# Designing a nanobody against a periplasmic mercury ion-binding protein

Our target is the periplasmic mercury ion-binding protein from Pseudomonadota.

Target sequence: MKNLILIMSMFISFGVTAAEKTVTLDVPGMFCPTCPITVKKSLINVDGVKDVKVSLKDKTAIVTYEDEAADVEDLTFATENSGYPSTVRK

Starting nanobody, numbered sequentially along the chain: QVQLVQSGGGLVQAGGSLRLSCAASVRVTDDDTMGWYRQAPGKQRELVADILGDEPIIYADSGKGRFTISRDNAKNTVYLQMNRLKPEDTAVYYCHAVFENDDIEEAWGQGTQVTVSS

A model of the two together, with the target as the first chain:
């Protein structure tokens, strides 16, 4: 008798997701090799953020998030509070 | 786990030169940083130089003009060429790398002593 069938039924309820958006933040204050660690931590802790790609080379953070759970002001506030003010790239 | 294997260092007279080397156990890409920190007795660890891909991005004022960071991607190795060494450069030098894969990962070398005598 396999218990795997019972585990599968527990996961059915999570089917509907909000639209995902991706934005690029300019983070001009990232001058140090560990700066990206701080910026990523500040962004990944925002509710609704799903992925963060930080580039020291480009001085950017590319953030994927659920637009019903977060907005871009939540993201720029998070980086500013960590010491790295950012702006949304258009 | 990523290993950073340092070599070089040692005792040198003031005005002399040393070249530090640090090889990563994994492939390093143009999105990854490598660099050097140092810590003198009783002081905080400080950044010396940092390189992203083939481009140096930071030189600390204390070594600017005397120190050159470079990288050999085929060997996953970063170098610090230190010229016109001063007794104030005496410290333990640490290789540092930040890998920007799926999660940002940080690694440190074990450190190597550089001692510059007057």
């Amino acid at each position: 008798m396999k218990n795997l069938i019972l585990i599968m039924s527990m996961f059915i309820s999570f089917g509907v997701t909000a639209a995902e958006k991706t934005v690029t933040l300019d983070v001009p204050g990232m001058f140090c090799p560990t700066c990206p660690i701080t910026v990523k931590k500040s962004l990944i802790n925002v509710d609704g953020v799903k992925d963060v790609k930080v580039s020291l080379k480009d001085k950017t953070a590319i953030v994927t998030y659920e637009d019903e759970a977060a907005d871009v002001e939540d993201l720029t506030f998070a980086t500013e509070n960590s010491g790295y003010p950012s702006t949304v790239r258009k | 786990q990523v290993q950073l294997v340092q070599s070089g260092g040692g005792l040198v007279q003031a005005g002399g030169s040393l070249r530090l080397s640090c090889a990563a156990s994994v492939r390093v890409t143009d999105d990854d940083t490598m660099g050097w920190y140092r810590q003198a007795p009783g002081k905080q660890r400080e950044l010396v130089a940092d390189i992203l891909g083939d481009e140096p991005i930071i030189y600390a004022d204390s070594g600017k003009g005397r120190f050159t960071i470079s990288r050999d991607n085929a060997k996953n190795t970063v170098y610090l060429q230190m010229n016109r060494l001063k007794p104030e450069d005496t410290a333990v030098y640490y290789c540092h790398a930040v890998f920007e894969n799926d999660d940002i990962e940080e690694a440190w070398g074990q450190g190597t002593q550089v001692t510059v005598s007057s």

Every structure and outcome here is a model's prediction of the interface, and none comes from a laboratory measurement.

## 1. Leu52→Asp

We begin in the binder's CDR2 with Leu52→Asp, and by the model this mutant is less likely to bind. It trades a hydrophobic side chain for a short, negatively charged one. Neither version can be placed reliably on the target, so we have no contacts to explain the difference. The starting design remains our parent, the best design so far.

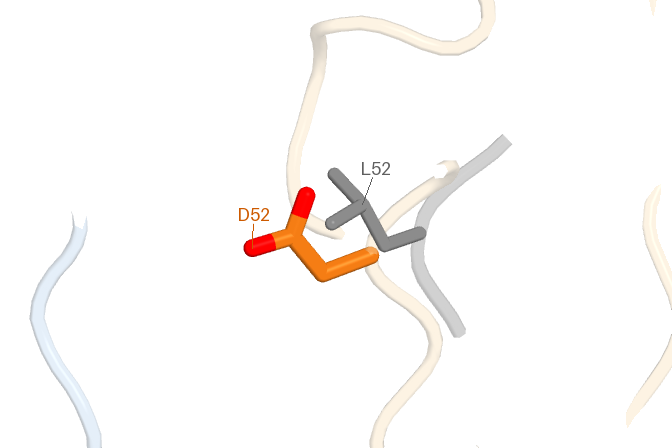
Leu52→Asp, with the old binder laid onto the new pose, the old side chain gray and the new one orange; target residues, blue in these close-ups, are too distant to appear here. Dashes in these pictures mark polar contacts in a single prediction; some don't hold up in repeat predictions, and the text doesn't count them.

## 2. Ile57→Phe

With Ile57→Phe, also in CDR2, the modelled interaction gets stronger. Where the parent has no dependable placement, we now see the binder's Phe57 resting against the target's Phe31, Cys32 and Leu56. These loop residues offer a largely nonpolar patch, and a broad aromatic ring plausibly covers it better than isoleucine can. This mutant becomes the parent.

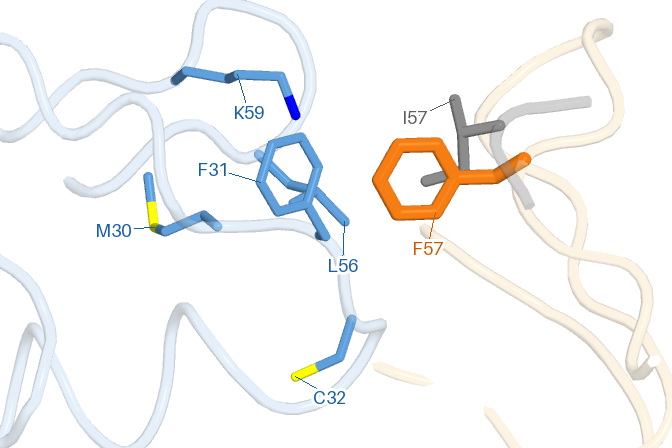
Ile57→Phe beside the target's Met30, Phe31, Cys32, Leu56 and Lys59.

## 3. Ile58→Ser

Next door, Ile58→Ser leaves the modelled interaction about as strong as before. The isoleucine only grazes the target's Phe31, Cys32 and Pro33, and the small, polar serine makes no lasting contact. Meanwhile the binder's Thr33 settles against the target's Pro33, and the binder's Val98 shifts from Ile37 to that same proline. The gains and losses may simply cancel, and we keep Ile58.

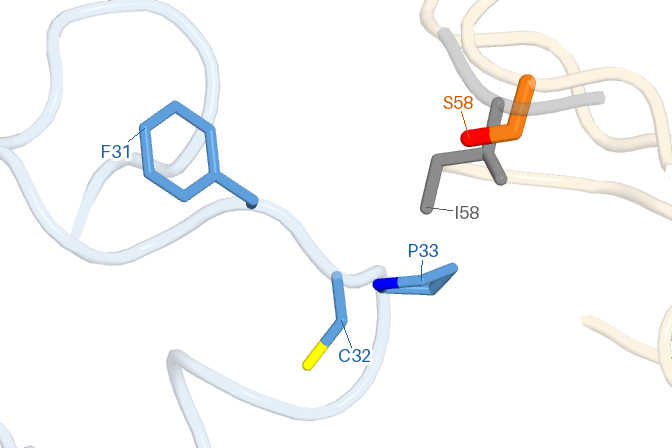
Ile58→Ser near the target's Phe31, Cys32 and Pro33.

## 4. Asp102→Ser

Moving to CDR3, Asp102→Ser makes the design about as likely to bind as its parent, by the model. A backbone hydrogen bond to the target's Lys40 gives way to a glancing touch, and the binder's Ile104 loses its contacts with Pro36, Lys40 and Val54. In exchange, the binder's Asn101 meets the target's Lys53, and its Glu105 forms a salt bridge with Lys41. The loop seems to find a comparable alternative fit. The parent stays.

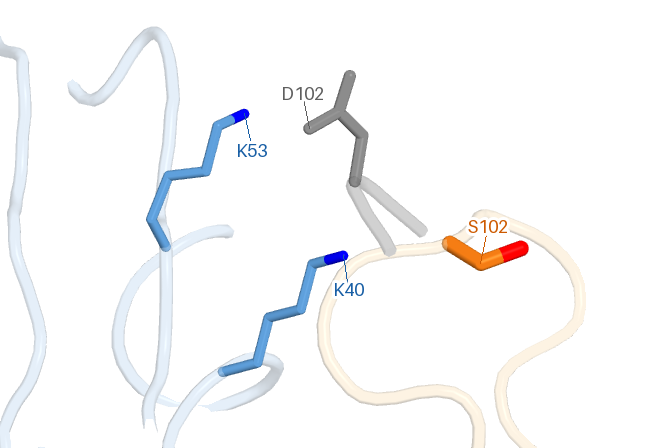
Asp102→Ser with the target's Lys40 and Lys53.

## 5. Glu106→Val

Further along CDR3, Glu106→Val weakens the modelled interaction. The parent's glutamate lies against Ile37 on the target's helix, whereas the mutant cannot be positioned with any certainty. You might expect valine to suit an isoleucine neighbour. But glutamate has nonpolar carbons of its own and a longer reach, and its charge may suit a target with lysines on this helix. We hold on to Glu106.

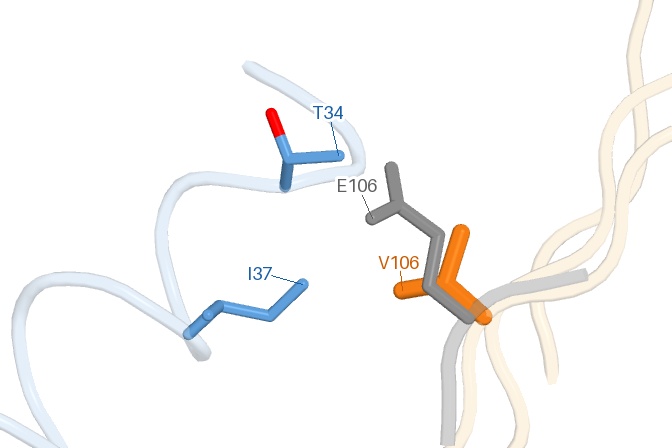
Glu106→Val next to the target's Thr34 and Ile37.

## 6. Leu52→Phe

Back in CDR2, Leu52→Phe gives a mutant that the model finds far less likely to bind. In the current parent, Leu52 nestles against the target's Leu56 and Lys57, whose long side chain also offers nonpolar surface. With phenylalanine, the model loses any clear placement of the binder. Perhaps the rigid ring is too bulky for a space that leucine fills comfortably. Leucine stays.

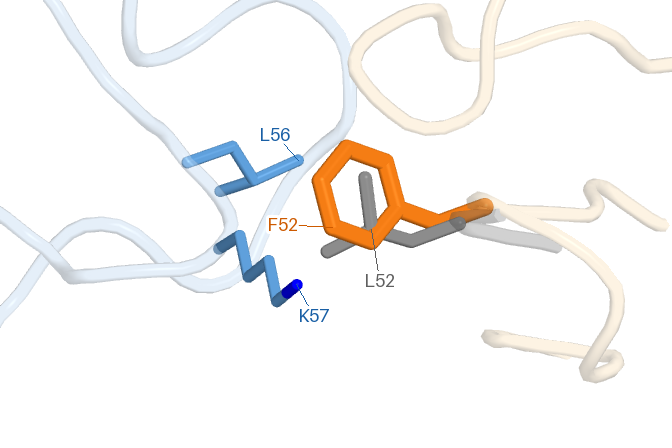
Leu52→Phe facing the target's Leu56 and Lys57.

## 7. Asn101→Asp

The change Asn101→Asp has no appreciable effect on the modelled interaction. It adds a negative charge to CDR3 with almost no difference in shape, but neither side chain keeps up a contact with the target. Even on a lysine-rich surface, an extra acid seems to offer little without a partner. We continue with the same parent.

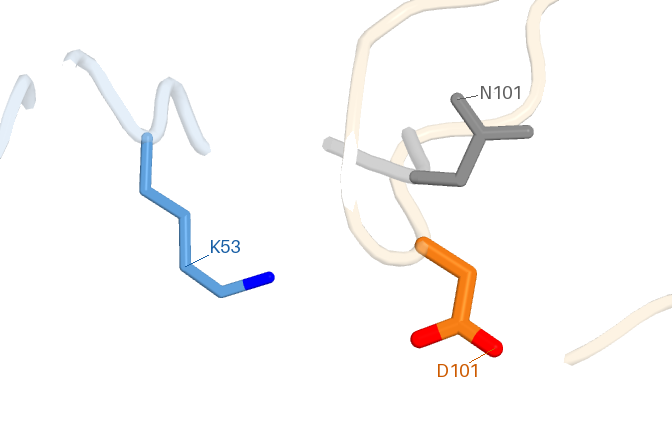
Asn101→Asp with the target's Lys53.

## 8. Asp31→Tyr + Asp50→Asn + Val98→Gly

Now we take Asp31→Tyr + Asp50→Asn + Val98→Gly, and the modelled interaction gets much weaker. In the parent, Asp31 in CDR1 brushes the target's Lys57, Asp50 in CDR2 leans on Pro33, and Val98 in CDR3 meets Ile37. The mutant has no trustworthy placement. Glycine removes a hydrophobic side chain and can loosen a loop, while the other changes remove negative charge. We cannot tell which matters most, and none is kept.

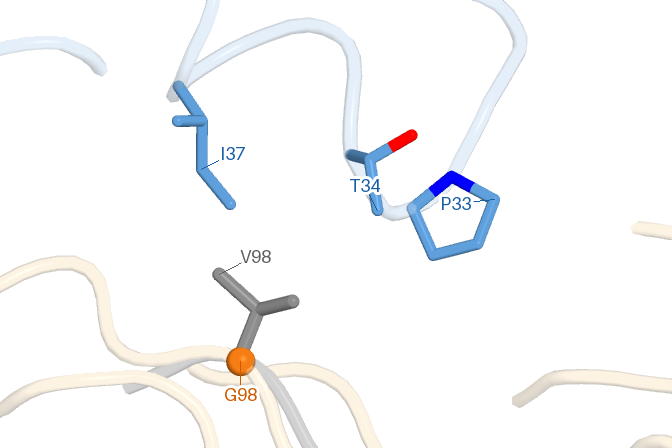
Val98→Gly, with the mutant laid onto the earlier design's pose, near the target's Pro33, Thr34 and Ile37.

## 9. Phe57→Leu

By the model, Phe57→Leu makes the binder less likely to bind. Phenylalanine spans the target's Phe31, Cys32 and Leu56, but leucine manages only a light touch on Leu56. A new contact between the binder's Thr33 and the target's Pro33 does not make up for it. Both isoleucine and leucine now fall short here, which suggests that the ring's size and flat shape matter beyond hydrophobicity alone. Phe57 remains.

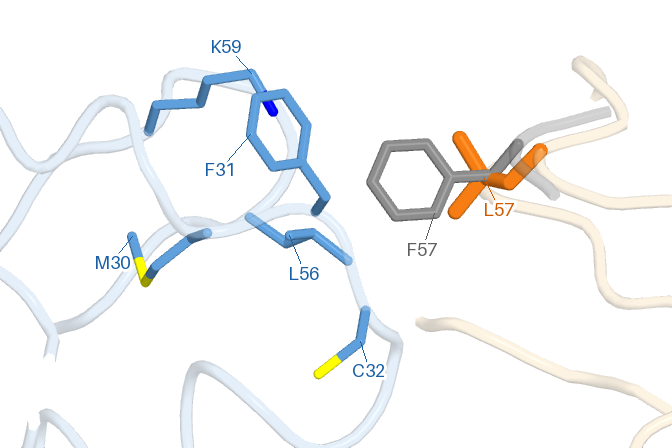
Phe57→Leu beside the target's Met30, Phe31, Cys32, Leu56 and Lys59.

## 10. Thr33→Ile

In CDR1, Thr33→Ile yields a weaker modelled interaction. The binder's threonine just skims the target's Pro33 and Leu56, so a larger hydrophobic residue might seem a way to close the gap. Instead, the binder's position becomes uncertain. There may be less room here than those light contacts imply, and we leave the parent as it is.

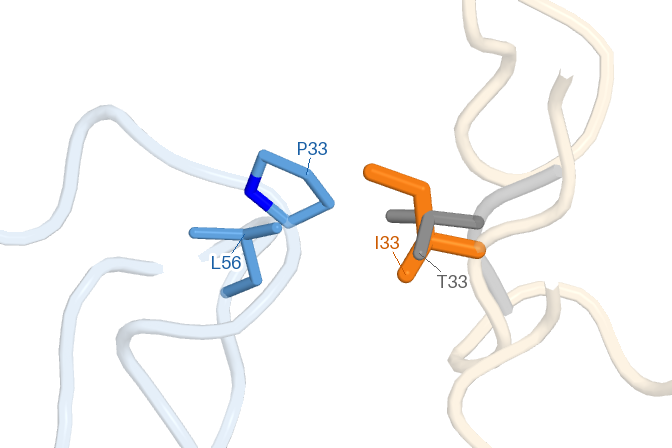
Thr33→Ile near the target's Pro33 and Leu56.

## 11. Asp30→Phe

Staying in CDR1, Asp30→Phe leaves the design less likely to bind, according to the model. The aspartate makes only faint contact with the target's Lys57, and with phenylalanine no convincing arrangement emerges. An acid can attract a lysine even without close packing, so losing the charge may be the cost, though the ring's bulk could also contribute. We retain Asp30.

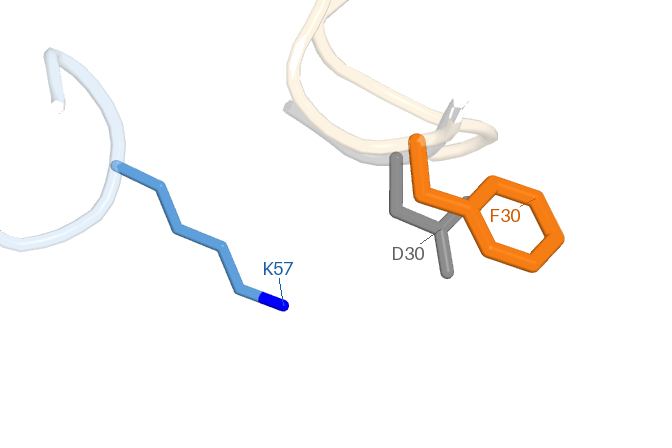
Asp30→Phe with the target's Lys57.

## 12. Thr33→Ser

With Thr33→Ser, the model finds the design more likely to bind. Serine still grazes the target's Pro33 but no longer reaches Leu56. The gain appears elsewhere, as the binder's Ile58 now sits firmly against the proline. Removing a methyl group may let the neighbouring CDR2 settle closer, which would also fit the result with the bulkier isoleucine at position 33. Our new parent carries Ser33 and Phe57.

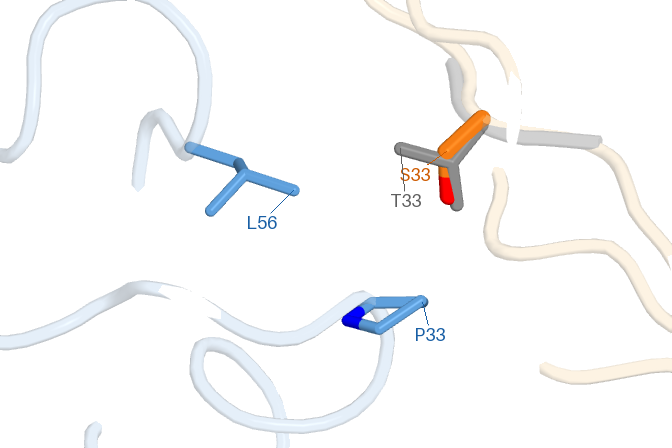
Thr33→Ser near the target's Pro33 and Leu56.

## 13. Leu52→Phe

We meet Leu52→Phe again, now alongside Ser33, and the modelled interaction gets weaker. This time the binder keeps a defined position, and phenylalanine contacts the target's Leu56 and Lys57 just as leucine does. The contacts therefore don't explain the decline. Still, the ring fares worse in both parents, so a poorer shape match is a reasonable inference. We keep leucine.

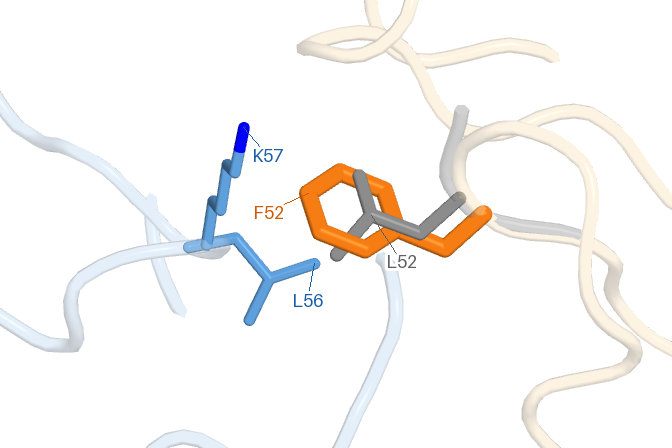
Leu52→Phe in the Ser33 parent, facing the target's Leu56 and Lys57.

## 14. Leu52→Val

Going smaller with Leu52→Val also makes the design less likely to bind, by the model. Valine meets the same target residues, Leu56 and Lys57, so again the contacts give no explanation. With aspartate, phenylalanine and valine all behind leucine, the site seems to favor a nonpolar side chain of leucine's particular length and branching. The parent is unchanged.

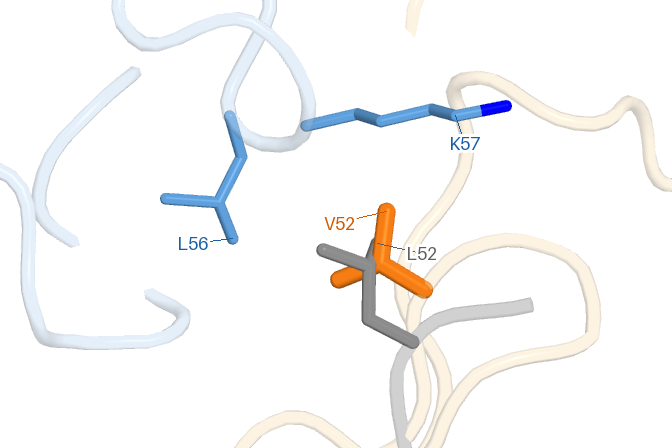
Leu52→Val facing the target's Leu56 and Lys57.

## 15. Glu55→Gly + Phe57→Leu + Glu100→Phe

Under Glu55→Gly + Phe57→Leu + Glu100→Phe, the modelled interaction weakens sharply. The parent's Glu55, in CDR2, has no regular partner, but Phe57 covers the target's Phe31, Cys32 and Leu56. In CDR3, Glu100 lies along the target's Ser55 and hydrogen-bonds to the backbone of Leu56, which a phenylalanine side chain cannot do. The mutant's placement is unresolved. Phe57→Leu is unfavorable alone in an earlier parent, but we cannot divide up the blame here. All three changes are dropped.

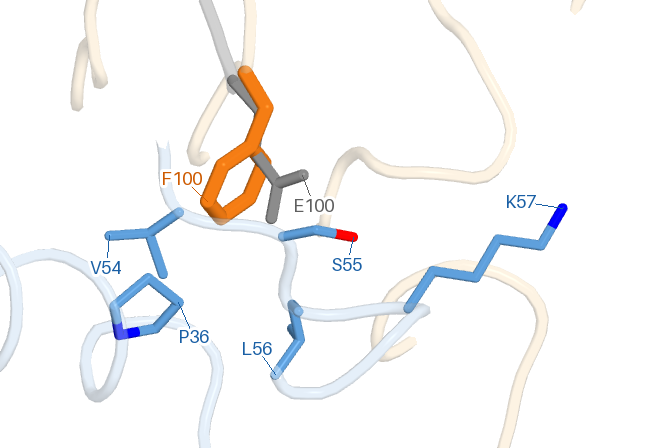
Glu100→Phe among the target's Pro36, Val54, Ser55, Leu56 and Lys57.

## 16. Ser33→Val

For Ser33→Val, the model gives a mutant less likely to bind. Valine itself makes fuller contact with the target's Pro33 than serine does, but the binder's Asp50 and Ile58 both lose their hold on that proline. Improving one residue's contact can cost its neighbours theirs. Threonine, isoleucine and valine all branch close to the backbone, and that bulk may keep CDR2 away. Ser33 stays.

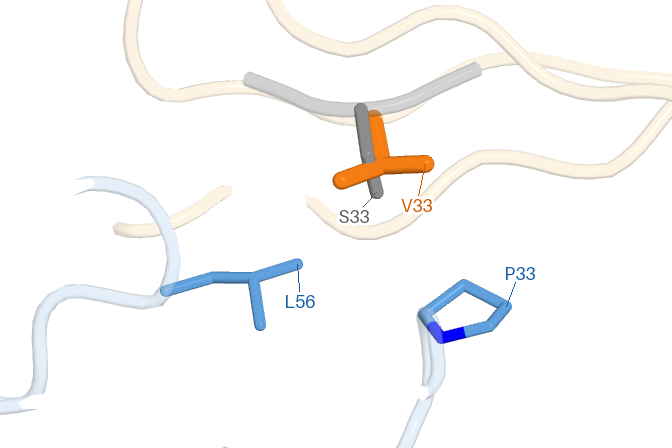
Ser33→Val near the target's Pro33 and Leu56.

## 17. Val28→Ile + Asp31→Arg + Ile104→Leu

With Val28→Ile + Asp31→Arg + Ile104→Leu, the modelled interaction gets much stronger. Position 28 in CDR1 has no persistent target contact before or after. Where Asp31 only brushes the target's Lys57, the long, positive Arg31 hydrogen-bonds to Ser55 and forms a salt bridge with Asp58. The binder's Asp30 now pairs with Lys57, giving complementary charges side by side. In CDR3, Leu104 keeps the contacts with the target's Pro36 and Lys40 and swaps Val54 for Ile37.

Elsewhere, the binder's Glu100 moves its hydrogen bond from the backbone of the target's Leu56 to Ser55, and its Asp102 gives up a salt bridge with Lys53. The new charge pairing is an appealing explanation, but no mutant isolates any of these changes. We carry all three forward.

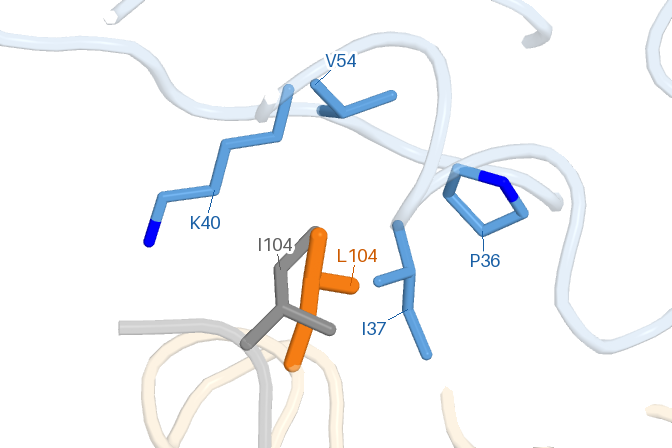
Ile104→Leu among the target's Pro36, Ile37, Lys40 and Val54.

## What the predictions favor

That last mutant is our best design, combining Val28→Ile + Asp31→Arg + Thr33→Ser + Ile57→Phe + Ile104→Leu. By the model, it is far more likely to bind than the starting nanobody, and its interface is predicted with confidence.

Final sequence: QVQLVQSGGGLVQAGGSLRLSCAASVRITDRDSMGWYRQAPGKQRELVADILGDEPFIYADSGKGRFTISRDNAKNTVYLQMNRLKPEDTAVYYCHAVFENDDLEEAWGQGTQVTVSS

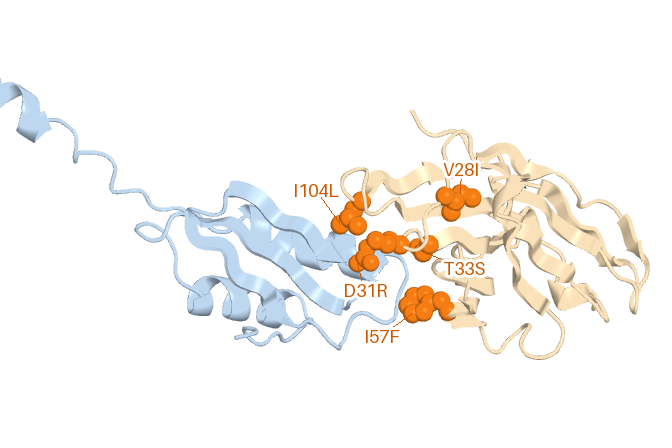
The whole final complex, with the target pale blue, the binder pale orange and the side chains that differ from the start as orange spheres.

So what does this target want? The predictions favor an aromatic ring at binder position 57, covering the target's Phe31, Cys32 and Leu56, and leucine at 52, against Leu56 and Lys57. A small serine at binder position 33 appears to leave room around the target's Pro33, which is met by Asp50, Ile58 and the framework residue Leu47. On the target's helix, the binder's Val98, Leu104 and Glu106 gather around Ile37, with Leu104 also reaching Pro36 and Lys40.

Around that packing, the predictions favor polar side chains with specific partners. The binder's Asp30 and Asp103 pair with the target's Lys57 and Lys40, its Arg31 pairs with Asp58, and both Arg31 and Glu100 hydrogen-bond to Ser55. Of these binder positions, only 30 is tested on its own.

The predictions argue against branched bulk at binder position 33, aliphatic replacements for Phe57, and larger, smaller or acidic substitutes for Leu52. They also discourage trading Asp30 or Glu106 for a hydrophobic residue: this surface seems to reward nonpolar side chains where their shape fits, with complementary charges kept around them.